# Reshaping a minibinder's interface with TBCC domain-containing protein 1

The target was the C-CAP/cofactor C-like domain of mouse TBCC domain-containing protein 1: PRLHRIVVMSQVYKQTLAKSSETLVGAHVRAHRCSESFIYLLSPLRSMTIEKCRNSTFVLGPVETTLHLHDCENLKVIAVCHRLSISSTTSCTFHIMTPSRPLILSGNQTVTFAPFHTHYPMLEDHMARTGL

The starting binder was a 94-residue miniprotein: QVFLGEPPDYIIADGRVRYLNVSSAEAIAAYLERFRAHSRRLYLLALRVALRDYRDLLARVRDPEDRRRIRDVLARLEELRAEALRRYGVDVRD

Predicted complex (target, then binder):
């Protein structure tokens, strides 16, 4: 049985971070307490959790299972994912393409959905790898 | 290259739909065509999601003019669904 890597990004502040390395491929990724940053994770991901992040933009490769946001504010999130779950989140805009209906839990305010419009060369291949 | 999409079509908060901007059939077709230029897989997913969203929207919207606009969009999406079957052999479902 294969174990999935866990990748944690904590307290990224005022950075533009772009990663597409093999360490992200199929990883469970968590962003925690990031702010004022632009974060590009352009690999196929197993899951993504964005928690306690503010004033930031996330551009993700396809998320195979769940993209989860908790306790976030003023984010822009761009992704294709199988499932989206959002709780305790305010003033965020989601450019999301997902075949399941988003799960909007409690504590949210002003959650906006906008058309997905992202292209990068490997996107088609990454979608294929994640069943999207 | 990474792009951001057009302005939002709708707002969902706390499990409730507060307001939806109803696009036109032309706007939706143009949006979907942008995907087709880059990725067949993405195009088919986008069409599936659009069909789902507009069907859900029609079930909830009461205003007759908005309902007419939504039906126009759905008619266009069904045309694109039929074309996808002819072109790719794929019957797009929600």
């Amino acid at each position: 049985p294969r174990l999935h890597r866990i990748v944690v990004m904590s307290q990224v502040y005022k950075q533009t971070l772009a990663k597409s390395s093999e360490t992200l491929v199929g990883a469970h990724v968590r962003a925690h307490r990031c702010s004022e940053s632009f974060i590009y994770l352009l690999s196929p991901l197993r899951s993504m959790t964005i928690e306690k992040c503010r004033n930031s933009t996330f551009v993700l490769g396809p998320v195979e299972t769940t993209l989860h946001l908790h306790d976030c504010e003023n984010l822009k999130v761009i992704a294709v994912c199988h499932r989206l779950s959002i709780s305790s989140t305010t003033s965020c805009t989601f450019h999301i393409m997902t075949p399941s209906r988003p799960l909007i839990l409690s504590g949210n305010q002003t959650v906006t959905f906008a058309p997905f419009h992202t292209h990068y060369p490997m996107l088609e291949d990454h979608m294929a790898r994640t069943g999207l | 290259q990474v792009f951001l999409g057009e302005p939002p079509d709708y707002i969902i908060a706390d499990g409730r739909v507060r307001y939806l901007n109803v696009s036109s059939a032309e706007a939706i077709a143009a949006y979907l065509e942008r995907f087709r230029a880059h990725s067949r897989r993405l195009y088919l997913l986008a069409l599936r999601v659009a069909l789902r969203d507009y069907r859900d929207l029609l079930a909830r919207v009461r205003d007759p003019e908005d309902r007419r606009r939504i039906r126009d969009v759905l008619a266009r999406l069904e045309e694109l669904r039929a074309e996808a079957l002819r072109r790719y052999g794929v019957d797009v479902r929600d």

Every structure and binding outcome described here was computed, not measured.

The site combined an exposed strand edge, a hydrophobic patch around M97, F116 and M127, and a more polar rim. The binder's first strand paired with target V111 and F113. Its first helix brought Y31 and F35 against the P115–F116 loop, while its second laid L42 on the patch, with R41 near target E124 and D56 forming a salt bridge to target R101.

Residues numbered above 94 belong to the target, and lower numbers belong to the binder unless stated otherwise. Each design was built on and compared with the baseline, the best sequence up to that point.

## The second helix and the paired strand

L45Y/R48Y gave far lower predicted affinity than the starting binder. In the second helix, L45 had rested against M97 and P99, and R48 had grazed P99. The new design could not be placed reliably on the target, so crowding by the bulky rings was only a possible explanation. The starting binder remained the baseline.

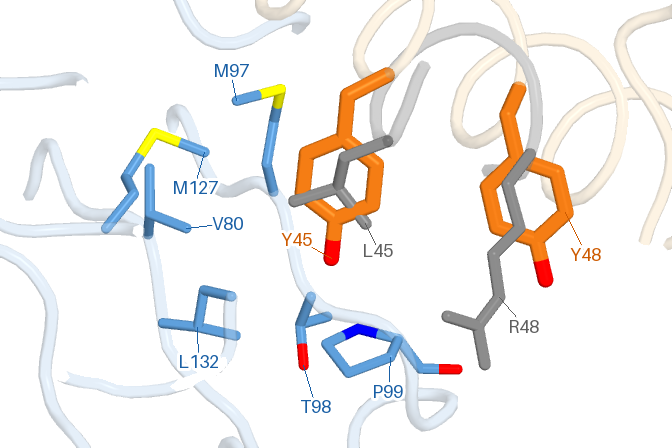
L45Y/R48Y, with old side chains in gray, new ones in orange, and target residues including M97, P99 and M127 in blue. Here and below, any dashes link polar atoms that lie close in one sampled model; the text counts only contacts that most of the models share.

E6G/I11R was predicted to stabilize the complex and became the baseline. On the strand, I11 had only brushed V111 and T112, whereas R11 lay against T110 and hydrogen-bonded to T112. A long side chain with a polar tip plausibly suited these threonines. D9 also gained contact with A114, while loop position 6 stayed marginal to P115. The two changes were not tested separately.

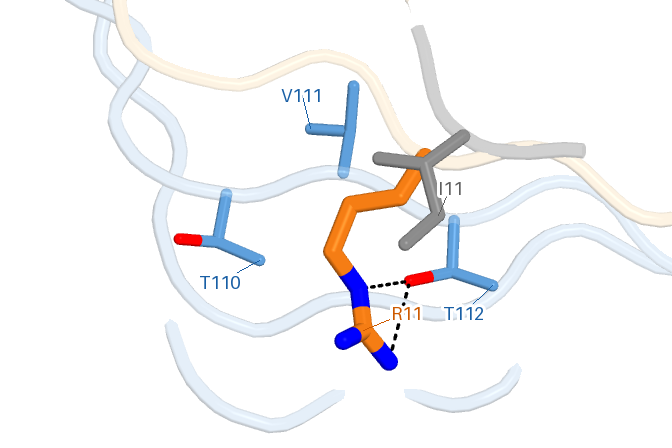
I11R beside target T110, V111 and T112.

With F3K/G6R/L42I, predicted affinity fell sharply, and the changes were dropped. The new loop residues only skimmed the region around H117. In the second helix, L42 had reached M97, F116 and M127, but I42 met L123 and M127 instead, and F35 also lost M97. Isoleucine branches closer to the backbone than leucine and may have fitted the patch poorly.

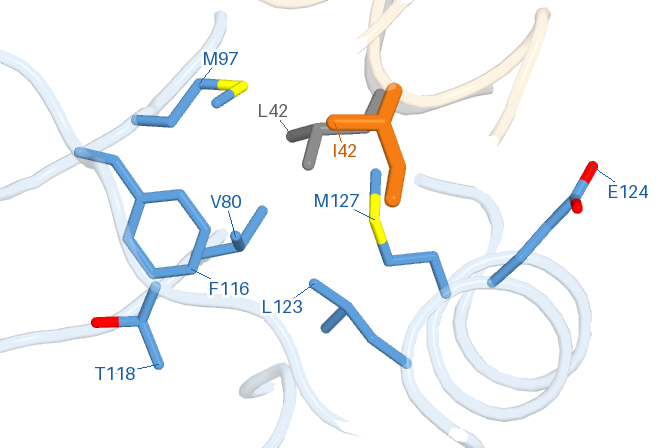
L42I among target residues including M97, F116, L123 and M127.

V22I/A46G raised predicted affinity slightly and was carried forward. Loop position 22 made no lasting target contact before or after. In the second helix, glycine gave up most of A46's contact with M97, V49 lost M97 too, and L45 gained M127. These contacts did not clearly explain the small gain.

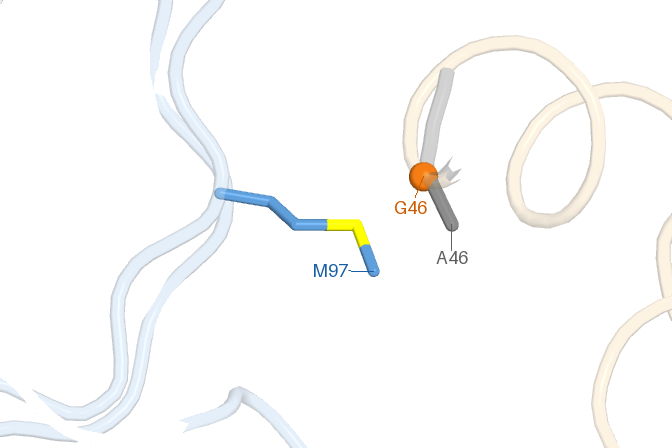
A46G next to target M97.

## The first helix and the strand edge

F35L/H38L/D56Y was predicted to destabilize the complex and was set aside. In the first helix, L35 kept M97 but lost the phenylalanine's contact with F116, while L38 still lay against H119. In the second, Y56 touched R101 but could not form the aspartate's salt bridge. Either loss could have mattered, as could R41's lost hydrogen bonds to E124 and L132.

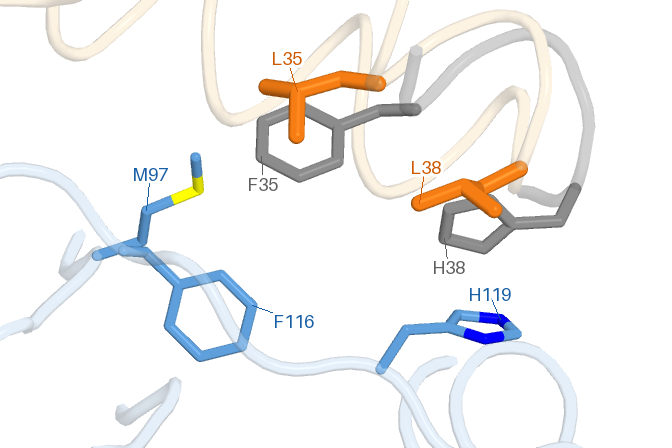
F35L/H38L with target M97, F116 and H119.

Predicted affinity was far lower for I12V/A13L/L42W, so the baseline stood. I12 had contacted I104 and paired its backbone with T110 and V111, while A13 had grazed T110. No dependable binding arrangement emerged for the variant. Tryptophan may have been too large for leucine's place on the patch, although the strand changes could also have contributed.

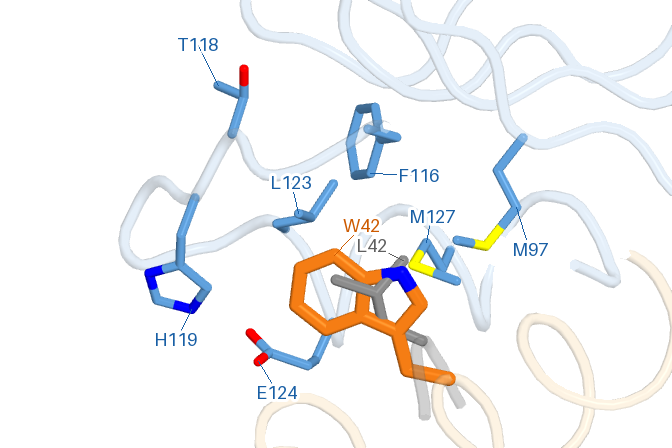
L42W amid target residues including M97, F116 and M127.

Y10R/I12D/H38K left predicted affinity about the same and was not adopted. The binder shifted: position 10 lost its pairing with F113, and D12 left I104 to contact S106 and hydrogen-bond to the backbone of G107 and N108. K38 stayed against H119. New polar contacts may have offset the lost ones, so a similar outcome concealed a different interface.

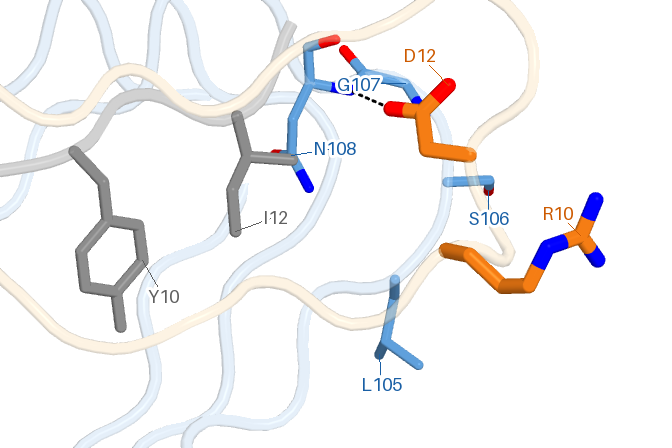
Y10R/I12D near target L105, S106, G107 and N108, with the old binder overlaid on the new pose.

A slight drop in predicted affinity followed F3Y/R11I/H38K, which was discarded. Loop residue 3 went from brushing H117 to resting on P115, and K38 retained H119. I11 lay against T110 and T112 but could not supply arginine's hydrogen bond. This was consistent with a benefit from R11, without isolating it.

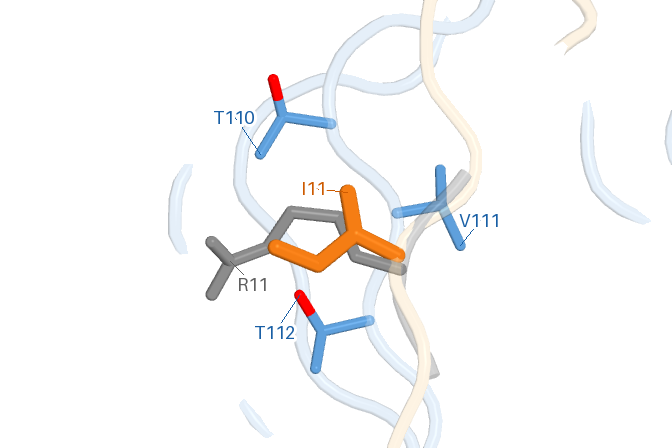
R11I alongside target T110, V111 and T112.

## The hydrophobic patch

Y31M/F35L was predicted to destabilize the complex greatly and was not kept. Y31 had contacted M97 and P115 and hydrogen-bonded to the F116 backbone, whereas methionine, with neither ring nor hydroxyl, only skimmed that loop. L35 again lost F116, and I12 lost its contacts with I104 and T110. The first helix's hold on the loop may therefore have helped position the strand.

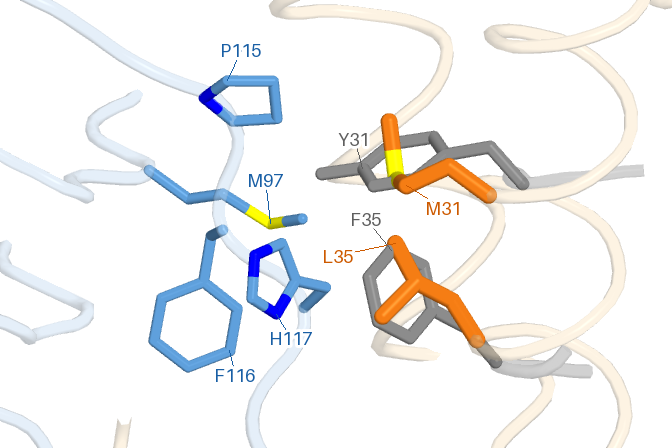
Y31M/F35L with target M97, P115, F116 and H117.

For G6M/L42E, predicted affinity was much lower, leaving the baseline in place. G6 had been peripheral, near P115, while L42 had sat on the hydrophobic patch. The modelled placement was too uncertain to assign new contacts. Burying a carboxylate among nonpolar side chains is generally costly, which made L42E the likelier cause.

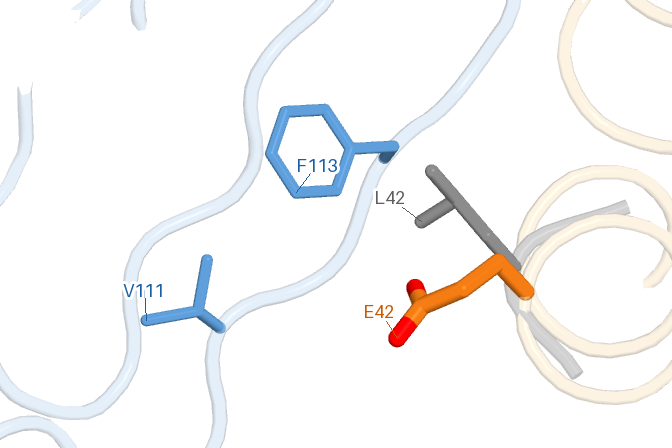
L42E with target V111 and F113, the old binder superimposed on the new pose.

D9V/R41H/L42N lowered predicted affinity steeply and was rejected. Strand position 9 remained in weak contact. H41 kept M127 and the hydrogen bond to L132 but lost E124 and A128, and S39 lost its hydrogen bond to E124. The polar N42 retained only M127. Reduced coverage of both the patch and its rim probably contributed.

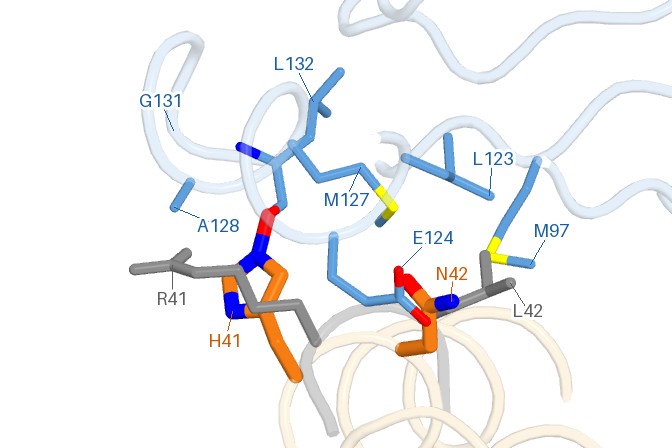
R41H/L42N among target residues including M97, E124, M127 and L132.

## The strand edge and the P115–H119 loop

G6M/D9E/Y10R made little difference to predicted affinity and was not retained. M6 settled against P115 and E9 against T112 and A114, firming up glancing contacts, but I12 lost I104 and Y31 lost P115. R10 preserved tyrosine's packing and backbone pairing with F113, showing that the pairing did not require an aromatic ring. The tolerance of G6M here also pointed toward L42E as the earlier problem.

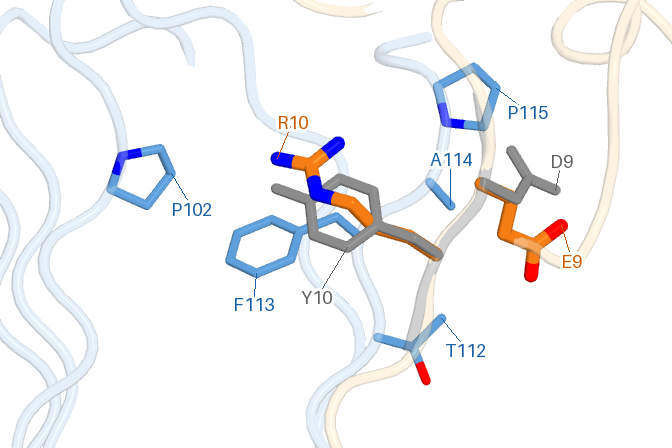
D9E/Y10R beside target residues including T112, F113 and A114.

Predicted affinity was higher with A13S/F35M/H38R, which became the baseline. Where A13 had grazed T110, the serine hydrogen-bonded to Q109. Flexible M35 maintained contact with both M97 and F116, as leucine had not, and R38 took over histidine's contact with H119. The added hydrogen bond was a plausible contributor, but the gain belonged to the changes as a group.

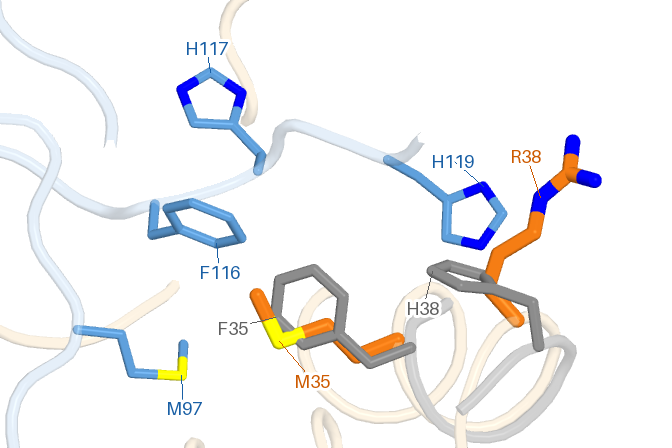
F35M/H38R facing target M97, F116, H117 and H119.

F3H/I12L was predicted to destabilize the complex, so the baseline held. F3 had lain against H117, whereas H3 contacted and hydrogen-bonded to H119. The binder moved, L12 had no persistent target contact, and Y10 lost its pairing with F113. The new loop bonds apparently did not make up for the displaced strand.

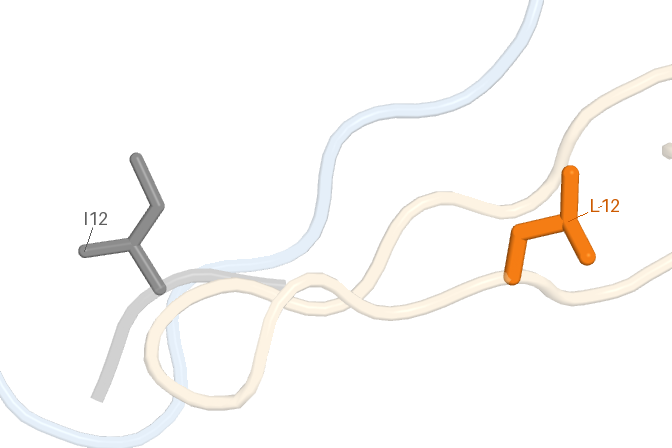
I12L, with the old binder overlaid on the new pose and no target residue close enough to draw.

V2Y/I12S produced essentially unchanged predicted affinity and was not carried forward. Loop position 2 still lacked a steady partner, and S12 gave up isoleucine's contacts as the binder shifted. R16 now paired with T110 and V111. The target's strand edge had accepted a different stretch of binder backbone, which may have compensated.

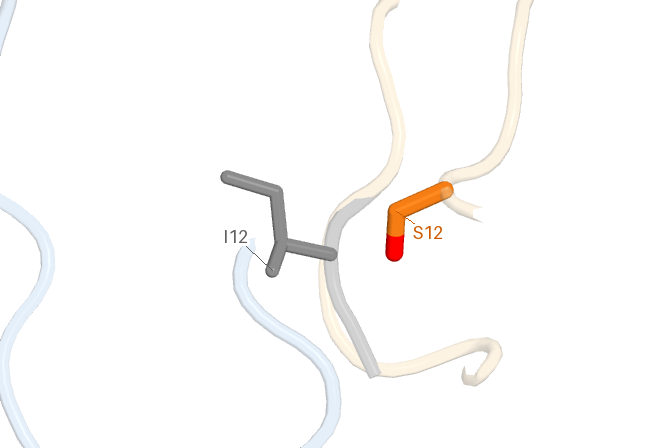
I12S, with the old binder superimposed on the new pose and no target residue within drawing range.

With S13A/M35K/R38D, predicted affinity stayed about level, and the baseline was kept. A13 lost the hydrogen bond to Q109, which cautioned against crediting that bond alone for the earlier gain. K35 lay along M97 and hydrogen-bonded to the F116 backbone, a combination suited to lysine's long carbon chain and terminal amine. D38 still contacted H119 despite the reversed charge.

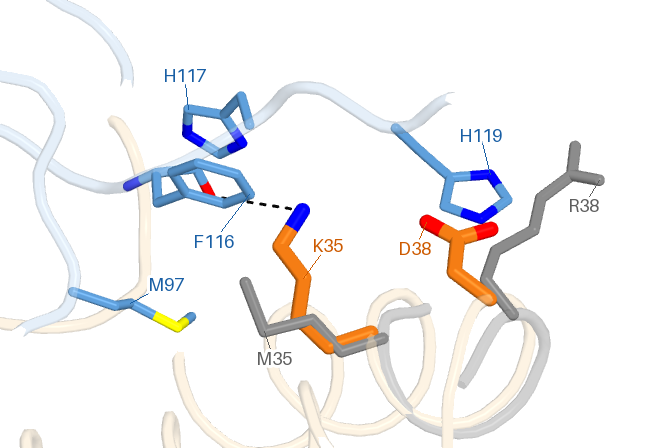
M35K/R38D near target M97, F116, H117 and H119.

Q1S/I12F was predicted neither to stabilize nor to destabilize the complex appreciably, and was not adopted. Previously unengaged, position 1 now hydrogen-bonded to the H117 backbone. The binder shifted, taking position 12 out of steady contact and breaking the Y10 pairing with F113. New hydrogen bonds from R16 to the backbone of I104 and L105 may have helped balance those losses.

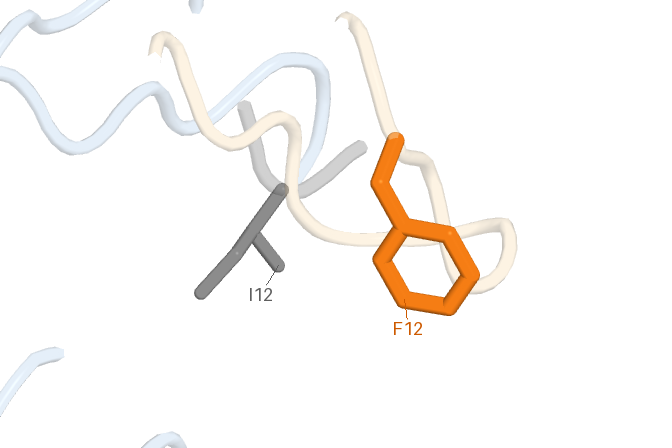
I12F, with the old binder laid over the new pose and no target residue near enough to show.

## What the target favored in a binder

The best design carried E6G/I11R/A13S/V22I/F35M/H38R/A46G. Its predicted affinity was far higher than the starting binder's, and its interface was modelled with confidence.

Its sequence was: QVFLGGPPDYRISDGRVRYLNISSAEAIAAYLERMRARSRRLYLLGLRVALRDYRDLLARVRDPEDRRRIRDVLARLEELRAEALRRYGVDVRD

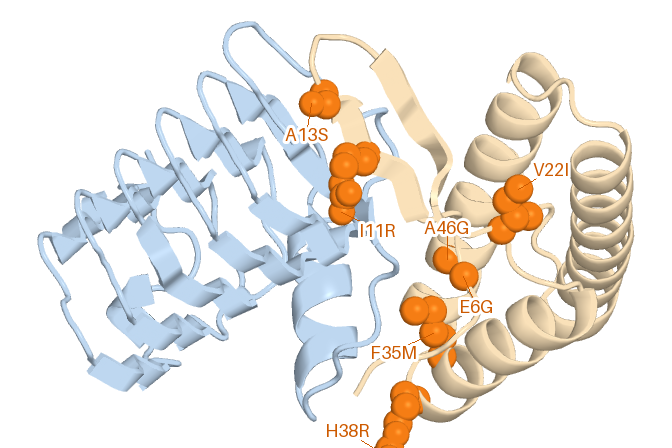
The whole final complex, with the target in pale blue, the binder in pale orange, and side chains that differ from the start as orange spheres.

On the hydrophobic patch, the predictions favored leucine at position 42, spanning M97, F116 and M127. Every design with isoleucine, tryptophan, glutamate or asparagine there fared far worse, although each carried other changes. They also favored Y31, hydrogen-bonded to the F116 backbone, and a side chain at 35 able to reach both M97 and F116. Phenylalanine, methionine and lysine managed this, while leucine did not.

Along the strand edge, the predictions favored backbone pairing through positions 10 and 12, accompanied by the hydrogen-bonding side chains R11 and S13. Isoleucine at 12 appeared to hold this alignment: every design that replaced it shifted or became uncertain, and none raised predicted affinity.

At the rim, the favored arrangement kept S39 and R41 at E124, L45 and R48 against P99, R52 bonded to the T98–S100 backbone, and D56 paired with R101. Position 38 reached H119 with nonpolar, positive or negative side chains alike. The predictions argued against putting tyrosines at both 45 and 48, weakening the first helix's hold on F116, or altering the shape or polarity of L42.